Researcher: The surface this nanobody covers on bacterial 4a-hydroxytetrahydrobiopterin dehydratase is largely helical and rich in charged side chains, with the target's N-terminal loop alongside.

The target sequence is: MDISKLTNSEITEELKNRLQHWKLIENKLQASFKLTSFAESLTLIAQIGTISEKLDHHAEIWNLYDQVTLSVWSHDAGGITERDLEFAQQATSAYQAIAGRGQAYQSQTTTSPPESA

The starting nanobody is: QVQLQESGGGLVQAGGSLRLSCVASGRTISDDRTVWFRQAPGKERKFVAAISESYISYAESVKGRFTISRDNAKNTVHLQMNSLKPEDTAVYYCHSVNFKRNEEYWGKGTQVTVSS

A model of the two together, with the target as the first chain:
């Protein structure tokens, strides 16, 4: 049986509690990650590729230099499902691993996602 | 046929503890995203905790009090609930999703009642 769409309250609670990099924008989950270099951005994008194949789920990926913006949703369900949440969590973990390698400690501040598409 | 069976619910005084178990049969769930939800009468189902291959997460209302864990040898996911409050009273459901198979399964639920 196919994976079900989440309610807006379920999505909002998840974003508030554990996916703070992510926002619900136009019925999609979106996050923007700031790296320290283009090379780090490409490293993140490669890991997003691996995550996408593992989950059989592909985000829109936007990259300009040291910034990567991801946008994901479940078209077949018409909204956000657990697959989107798992994708978002794994992408966030990948980002944190890359940012942590560059700093030994955390302190990476993520700016708001781009407003225009 | 995949089945999830919750157990460990019951009546407990505020401040007490319970340990819920979700035992899967018919398929291993070690690669699944397994989530505990709870639903009080007349209320919308709410997220409690999740475990997947890579990480664990909790609803803000249960952080520090509840711990989710997985025993792959027994094909079981646990929810240790400490410092229970009357607000934790609900039917607790185990939900397991396998993304490779595109499958989801729900247990029948176990009642947790916390008296003041």
């Amino acid at each position: 049986m196919d994976i079900s769409k989440l309610t807006n309250s379920e999505i909002t609670e998840e974003l508030k509690n554990r996916l703070q990099h992510w926002k619900l924008i136009e019925n999609k989950l979106q996050a923007s990650f700031k790296l320290t270099s283009f090379a780090e951005s490409l490293t993140l994008i490669a890991q997003i590729g691996t995550i996408s194949e593992k989950l059989d789920h592909h985000a829109e990926i936007w990259n300009l230099y040291d910034q990567v913006t991801l946008s994901v949703w479940s078209h077949d369900a018409g909204g956000i499902t657990e697959r989107d949440l798992e994708f978002a969590q794994q992408a966030t973990s990948a980002y944190q691993a890359i940012a942590g390698r560059g700093q030994a400690y955390q302190s990476q501040t993520t700016t708001s996602p781009p407003e225009s598409a | 046929q995949v089945q999830l069976q919750e157990s460990g619910g019951g009546l407990v005084q505020a401040g007490g503890s319970l340990r819920l178990s979700c035992v899967a049969s018919g398929r291993t769930i070690s690669d699944d995203r397994t989530v505990w939800f709870r639903q009080a009468p007349g209320k919308e189902r709410k997220f409690v905790a999740a475990i997947s291959e890579s990480y664990i997460s909790y609803a803000e209302s249960v952080k520090g009090r509840f711990t989710i864990s997985r025993d792959n040898a027994k094909n079981t996911v646990h929810l240790q609930m400490n410092s229970l409050k009357p607000e934790d009273t609900a039917v607790y459901y185990c939900h397991s999703v396998n993304f490779k198979r595109n499958e989801e399964y729900w247990g029948k639920g176990t009642q947790v009642t916390v008296s003041s």

How is each candidate judged?

Modeller: Structures and outcomes alike are computed predictions, with nothing measured in a lab. Each candidate is made from the running best and compared with it. Residues are numbered sequentially along each chain, not by an antibody scheme.

Researcher: Is binding better after I56→L in the binder's CDR2, or not?

Modeller: Not better; it is predicted to be about the same. Neither isoleucine nor leucine keeps up a contact with the target here. Binder H95 comes to rest against target E82, with no evident benefit, and the starting design remains the running best.

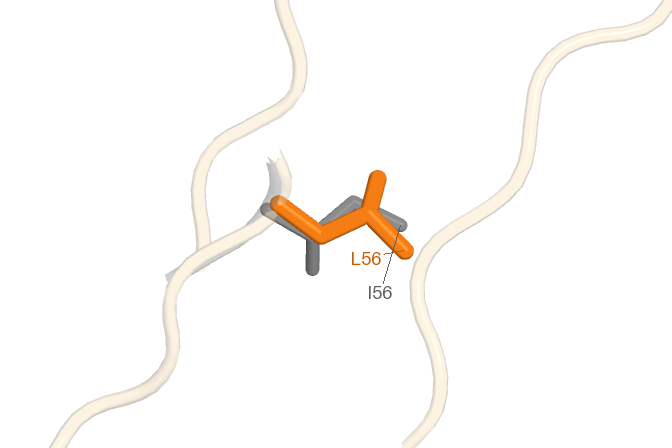
Binder I56→L has no target residue near enough to draw; close-ups show the old side chain in gray, the new one in orange and target residues in blue. Throughout, dashed lines are the polar contacts of just the one model drawn; the text goes by what most predictions agree on, which may be fewer bonds.

Researcher: What's the effect on binding of S52→Y, also in CDR2?

Modeller: Negative, by the prediction. The serine hydrogen-bonds to target E86, whereas the tyrosine version cannot be placed reliably on the target. Tyrosine also has a hydroxyl, but its ring probably carries that group too far out and crowds the site. Serine stays.

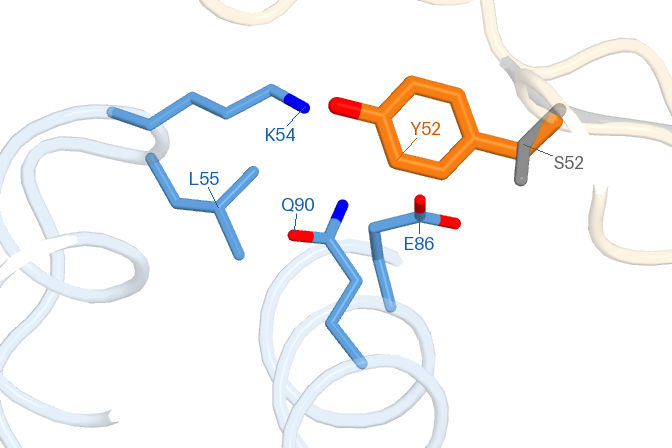
Binder S52→Y is laid onto the earlier design's pose, beside target K54, L55, E86 and Q90.

Researcher: Would the nanobody bind better or worse after S57→N in CDR2?

Modeller: Better, in the model. Serine hydrogen-bonds to target R18 and lies against it. Asparagine still lies against R18 but bonds to the backbone of target E14, while binder H95 gains a hydrogen bond to target E82. A helix backbone may be a steadier partner than a flexible arginine. This candidate becomes the running best.

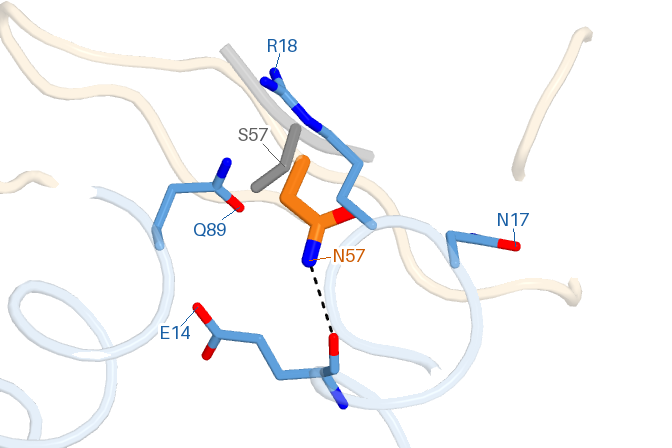
Binder S57→N is shown with target E14, N17, R18 and Q89.

Researcher: True or false: N102→G in CDR3 strengthens binding.

Modeller: False; predicted binding gets weaker. The asparagine hydrogen-bonds to target R83 and the backbone of target M1. Glycine only grazes that area, and the bond from binder H95 to target E82 goes too. Removing the amide probably loosens the loop's hold, so N102 is kept.

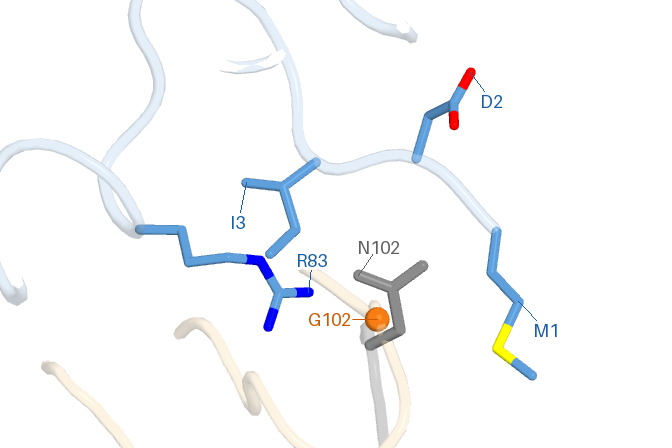
Binder N102→G is shown with target M1, D2, I3 and R83.

Researcher: With N57 now in the binder, is binding better after I56→L, or not?

Modeller: Better, yes, as modelled. The isoleucine's backbone hydrogen-bonds to target R18 in this setting, and the leucine's reaches target Q89 as well, although binder Y55 stops leaning on target E86. Since these are backbone bonds, leucine may act by adjusting how CDR2 lies. It joins the running best, showing that a neutral substitution can matter once a neighbour changes.

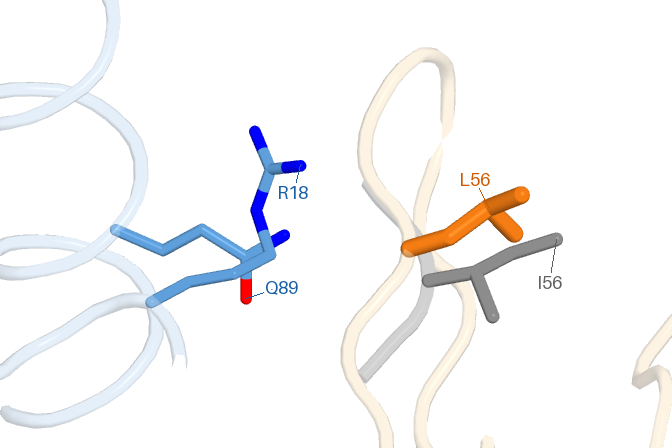
Binder I56→L is shown with target R18 and Q89.

Researcher: What's the effect of R33→N in CDR1?

Modeller: Strongly negative, the prediction says. Arginine forms salt bridges with target E14, E82 and E86, lies along E82 and hydrogen-bonds to target Q89. With asparagine, no dependable binding arrangement emerges. A short, neutral amide presumably cannot span or balance that acidic cluster, and arginine stays.

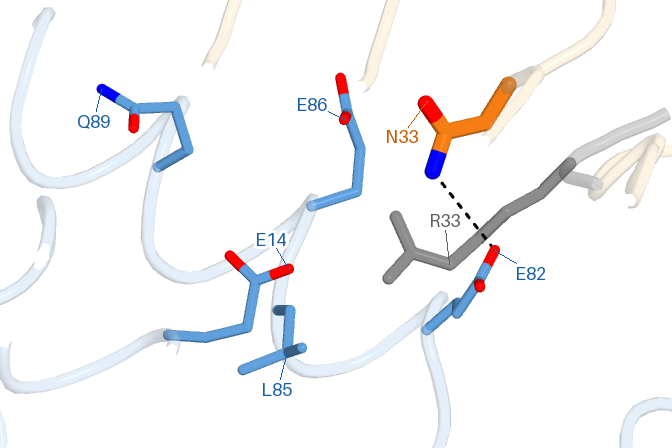
Binder R33→N is shown with target E14, E82, L85, E86 and Q89.

Researcher: Would binding be better or worse after Y55→H in CDR2?

Modeller: Far worse, according to the model. Tyrosine rests against target Q89, Q90 and S93, while histidine leaves the binder's placement uncertain. Its smaller, more polar ring may suit this spot poorly, but there are no trustworthy new contacts to explain the drop. The substitution is set aside.

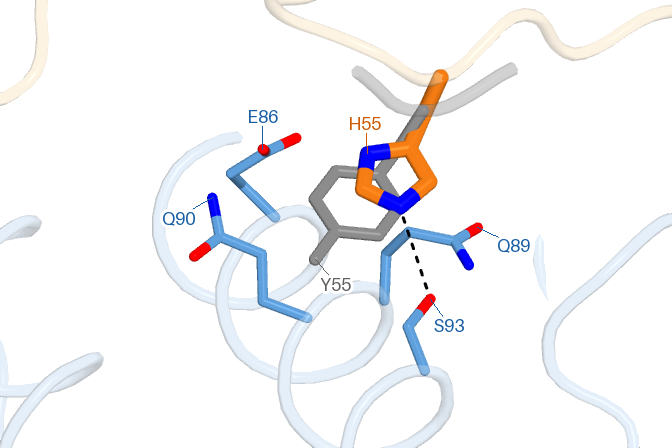
Binder Y55→H is shown with target E86, Q89, Q90 and S93.

Researcher: True or false: R33→H in CDR1 strengthens binding.

Modeller: False; binding is expected to be much weaker. The arginine's salt bridges to target E14, E82 and E86 give way to a complex that cannot be modelled with confidence. Histidine is shorter and mostly uncharged at neutral pH, so like asparagine it points to a need for both reach and positive charge. R33 remains.

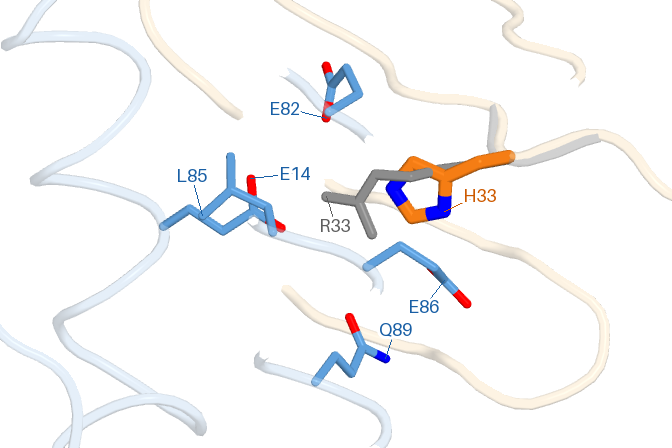
Binder R33→H is laid onto the earlier design's pose, among target E14, E82, L85, E86 and Q89.

Researcher: What does E104→A in CDR3 do for binding?

Modeller: Positive, as computed. Glutamate touches target I3 and S4 and hydrogen-bonds to the side chain and backbone of S4. Alanine keeps only the I3 contact, and binder N102 loses its bond to the backbone of target M1. The contacts alone don't explain the gain. Perhaps shedding a negative charge helps near an acidic surface, while a methyl group suffices against isoleucine. A104 is carried forward.

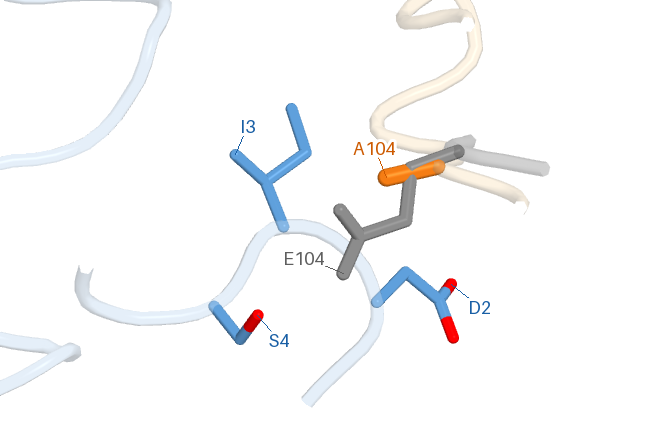
Binder E104→A is shown with target D2, I3 and S4.

Researcher: Would the nanobody bind better or worse after Y55→G in CDR2?

Modeller: Better, the model suggests. Tyrosine by now rests only on target Q89, and glycine hardly brushes target R18 and Q89. The gains appear next door: binder S54 hydrogen-bonds to target Q89, bonds through its backbone to target R18 and settles against target Q90, though binder N57 leaves R18. Glycine may let the loop bend closer in a way that neither tyrosine nor histidine allows. This is the new running best.

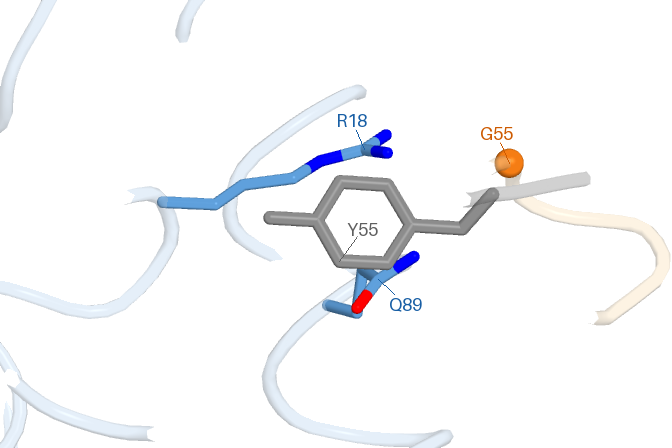
Binder Y55→G is shown with target R18 and Q89.

Researcher: True or false: F99→W in CDR3 strengthens binding.

Modeller: False; predicted binding falls sharply. Phenylalanine nestles among target I3, L55, E82, R83 and E86, with its backbone hydrogen-bonded to R83. The nonpolar residues and the carbon stretches of the charged ones offer a plausible pocket for a ring. Tryptophan yields no convincing complex, possibly because it is too bulky, so F99 stays.

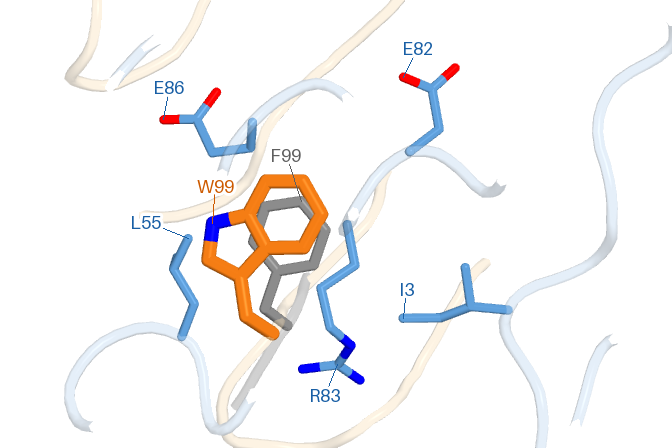
Binder F99→W is shown with target I3, L55, E82, R83 and E86.

Researcher: Is binding better after N57→Q in CDR2, or not?

Modeller: Not. It's predicted to be far worse. Asparagine's bond to the backbone of target E14 disappears, and glutamine instead lies against target R18 and bonds to target Q89. In the binder's framework, R45 loses its backbone bonds to target S9 and E10 and its close fit against E10. The extra methylene seems to redirect the amide and shift the wider interface. N57 is retained.

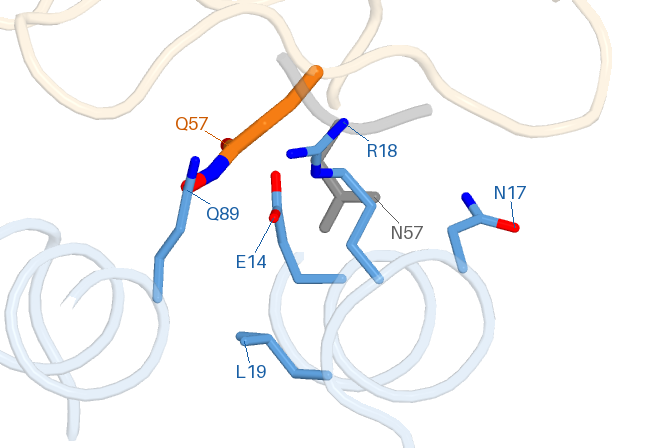
Binder N57→Q is shown with target E14, N17, R18, L19 and Q89.

Researcher: What's the effect of Y105→G in CDR3?

Modeller: Neutral, in the prediction. Neither residue has a lasting contact with the target, which probably explains why so large a side chain can go. Binder N102 slips off target I3 at little apparent cost. The running best is unchanged and keeps its tyrosine.

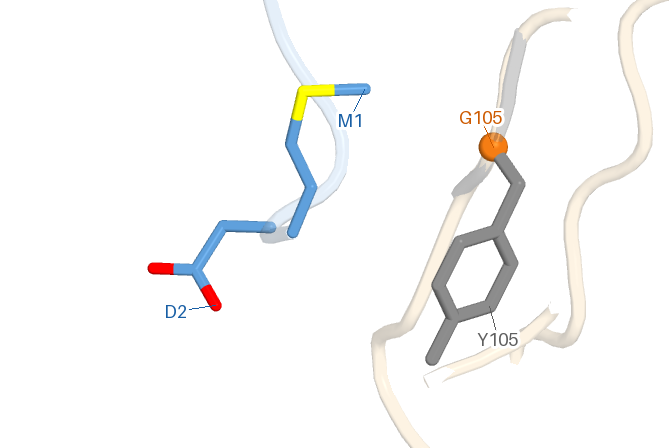
Binder Y105→G is shown with target M1 and D2.

Researcher: Would binding be better or worse after F99→Y in CDR3?

Modeller: Much worse, as modelled. Phenylalanine sits between target I3, L55 and the helix bearing E82, R83 and E86, but the tyrosine candidate finds no reliable position. The only addition is a hydroxyl, so the pocket may lack room for it or a partner to bond with once it is buried. Phenylalanine is kept.

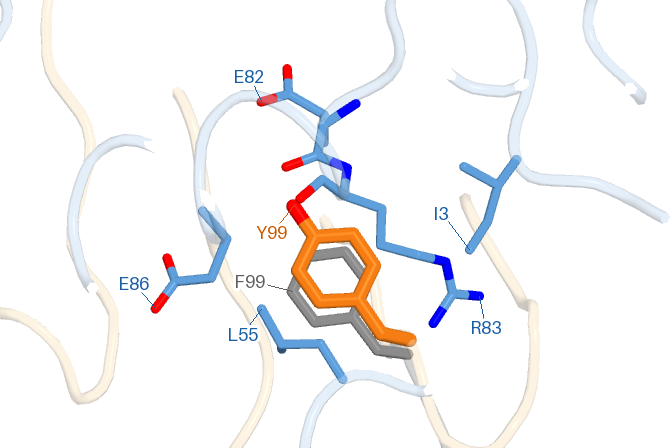
Binder F99→Y is laid onto the earlier design's pose, among target I3, L55, E82, R83 and E86.

Researcher: True or false: A59→N in CDR2 strengthens binding.

Modeller: False; computed binding gets weaker. Alanine scarcely meets target E13 and N17, whereas asparagine hydrogen-bonds to E13. Binder E53, S54 and K63 also gain contacts, with target K54, E86 and N17 respectively. However, binder R45 loses its backbone bonds to target S9 and E10, and binder E60 its bond to target N17. Those framework bonds may be worth more than the additions, and alanine stays.

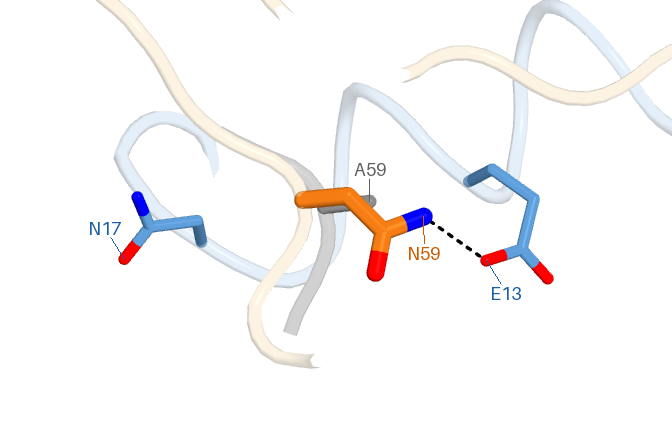
Binder A59→N is shown with target E13 and N17.

Researcher: Is binding better after G55→N in CDR2, or not?

Modeller: Not; the prediction is far worse. Glycine only skims target R18 and Q89, yet with asparagine the binder has no clear placement. Direct contacts don't account for that. Glycine's small size or flexibility may be what lets the loop sit close, while asparagine, like histidine, may lose that without matching tyrosine's broad contact face. G55 remains.

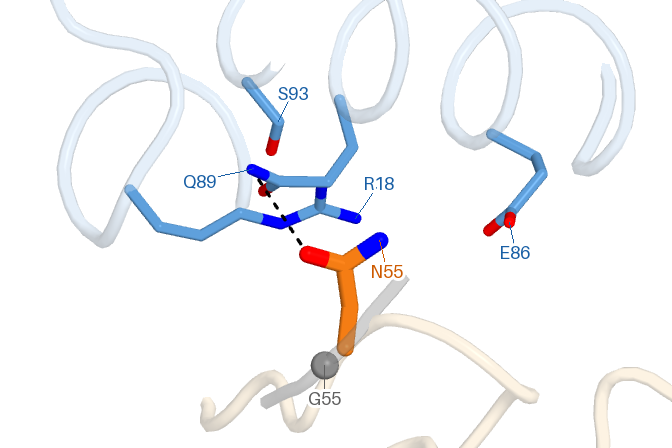
Binder G55→N is shown with target R18, E86, Q89 and S93.

Researcher: What's the effect on binding of F99→V in CDR3?

Modeller: Strongly negative, in the model. The ring's contacts with target I3, L55, E82, R83 and E86 have no dependable counterpart, since the valine candidate's position is unresolved. Valine is nonpolar but probably too short to fill the pocket. Together with tryptophan and tyrosine, it suggests a need for phenylalanine's particular size and shape, and the running best keeps F99.

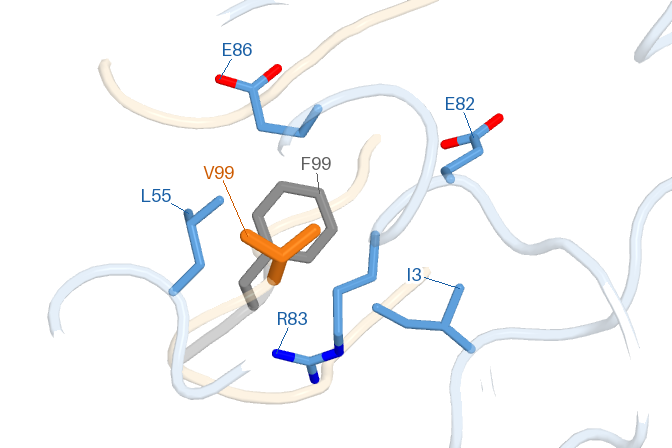
Binder F99→V is shown with target I3, L55, E82, R83 and E86.

Researcher: Would the nanobody bind better or worse after N57→A in CDR2?

Modeller: Worse, by the prediction. Alanine touches target E14, but its methyl cannot make asparagine's hydrogen bond to that backbone. Binder E60 also stops resting on target N17, while binder Y105 picks up target M1. Serine, glutamine and alanine all lack the E14 backbone bond, which supports it as the source of asparagine's advantage. N57 stays.

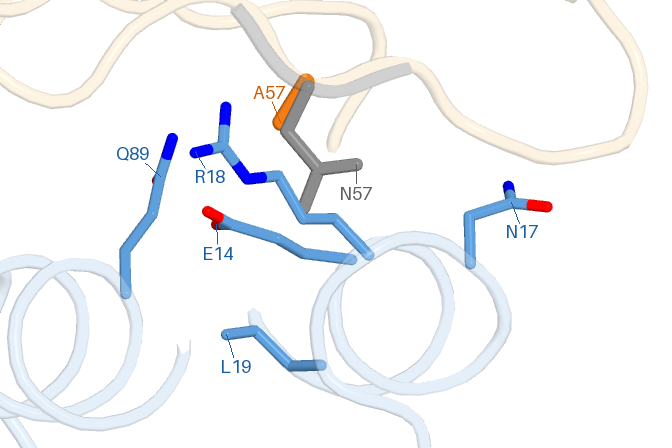
Binder N57→A is shown with target E14, N17, R18, L19 and Q89.

Researcher: Which design comes out best overall?

Modeller: The one carrying Y55→G + I56→L + S57→N + E104→A. It is predicted to bind far better than the starting nanobody, and its interface is modelled with confidence.

Its sequence is: QVQLQESGGGLVQAGGSLRLSCVASGRTISDDRTVWFRQAPGKERKFVAAISESGLNYAESVKGRFTISRDNAKNTVHLQMNSLKPEDTAVYYCHSVNFKRNEAYWGKGTQVTVSS

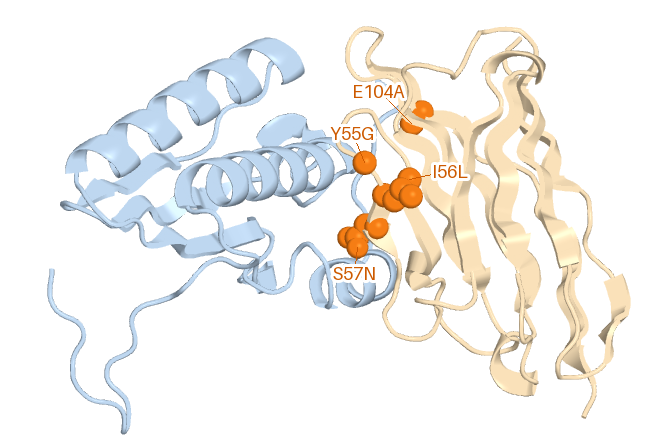
The whole final complex shows the target in pale blue and the binder in pale orange, with side chains that differ from the start as orange spheres.

Researcher: So what does this target want from a binder?

Modeller: The predictions favor a long, positive arginine at binder position 33, facing target E14, E82 and E86, and a phenylalanine at 99, in the pocket by target I3 and L55. Around these they favor compact hydrogen-bonding side chains: binder S52 for target E86, binder N57 for the backbone of target E14, and binder N102 for target R83. In the binder's CDR2, glycine at 55 and leucine at 56 are preferred alongside N57, apparently for the loop shape they allow. At binder position 104, a small, uncharged alanine is enough against target I3.

They disfavor shorter, neutral residues at binder position 33, a larger, smaller or more polar side chain at 99, a bulky ring at 52, histidine or asparagine at 55, a longer or shorter side chain at 57, and glycine at 102. They also appear to favor preserving the backbone bonds from framework R45 to target S9 and E10: N57→Q and A59→N each make a new hydrogen bond but lose these, and both have weaker predicted binding.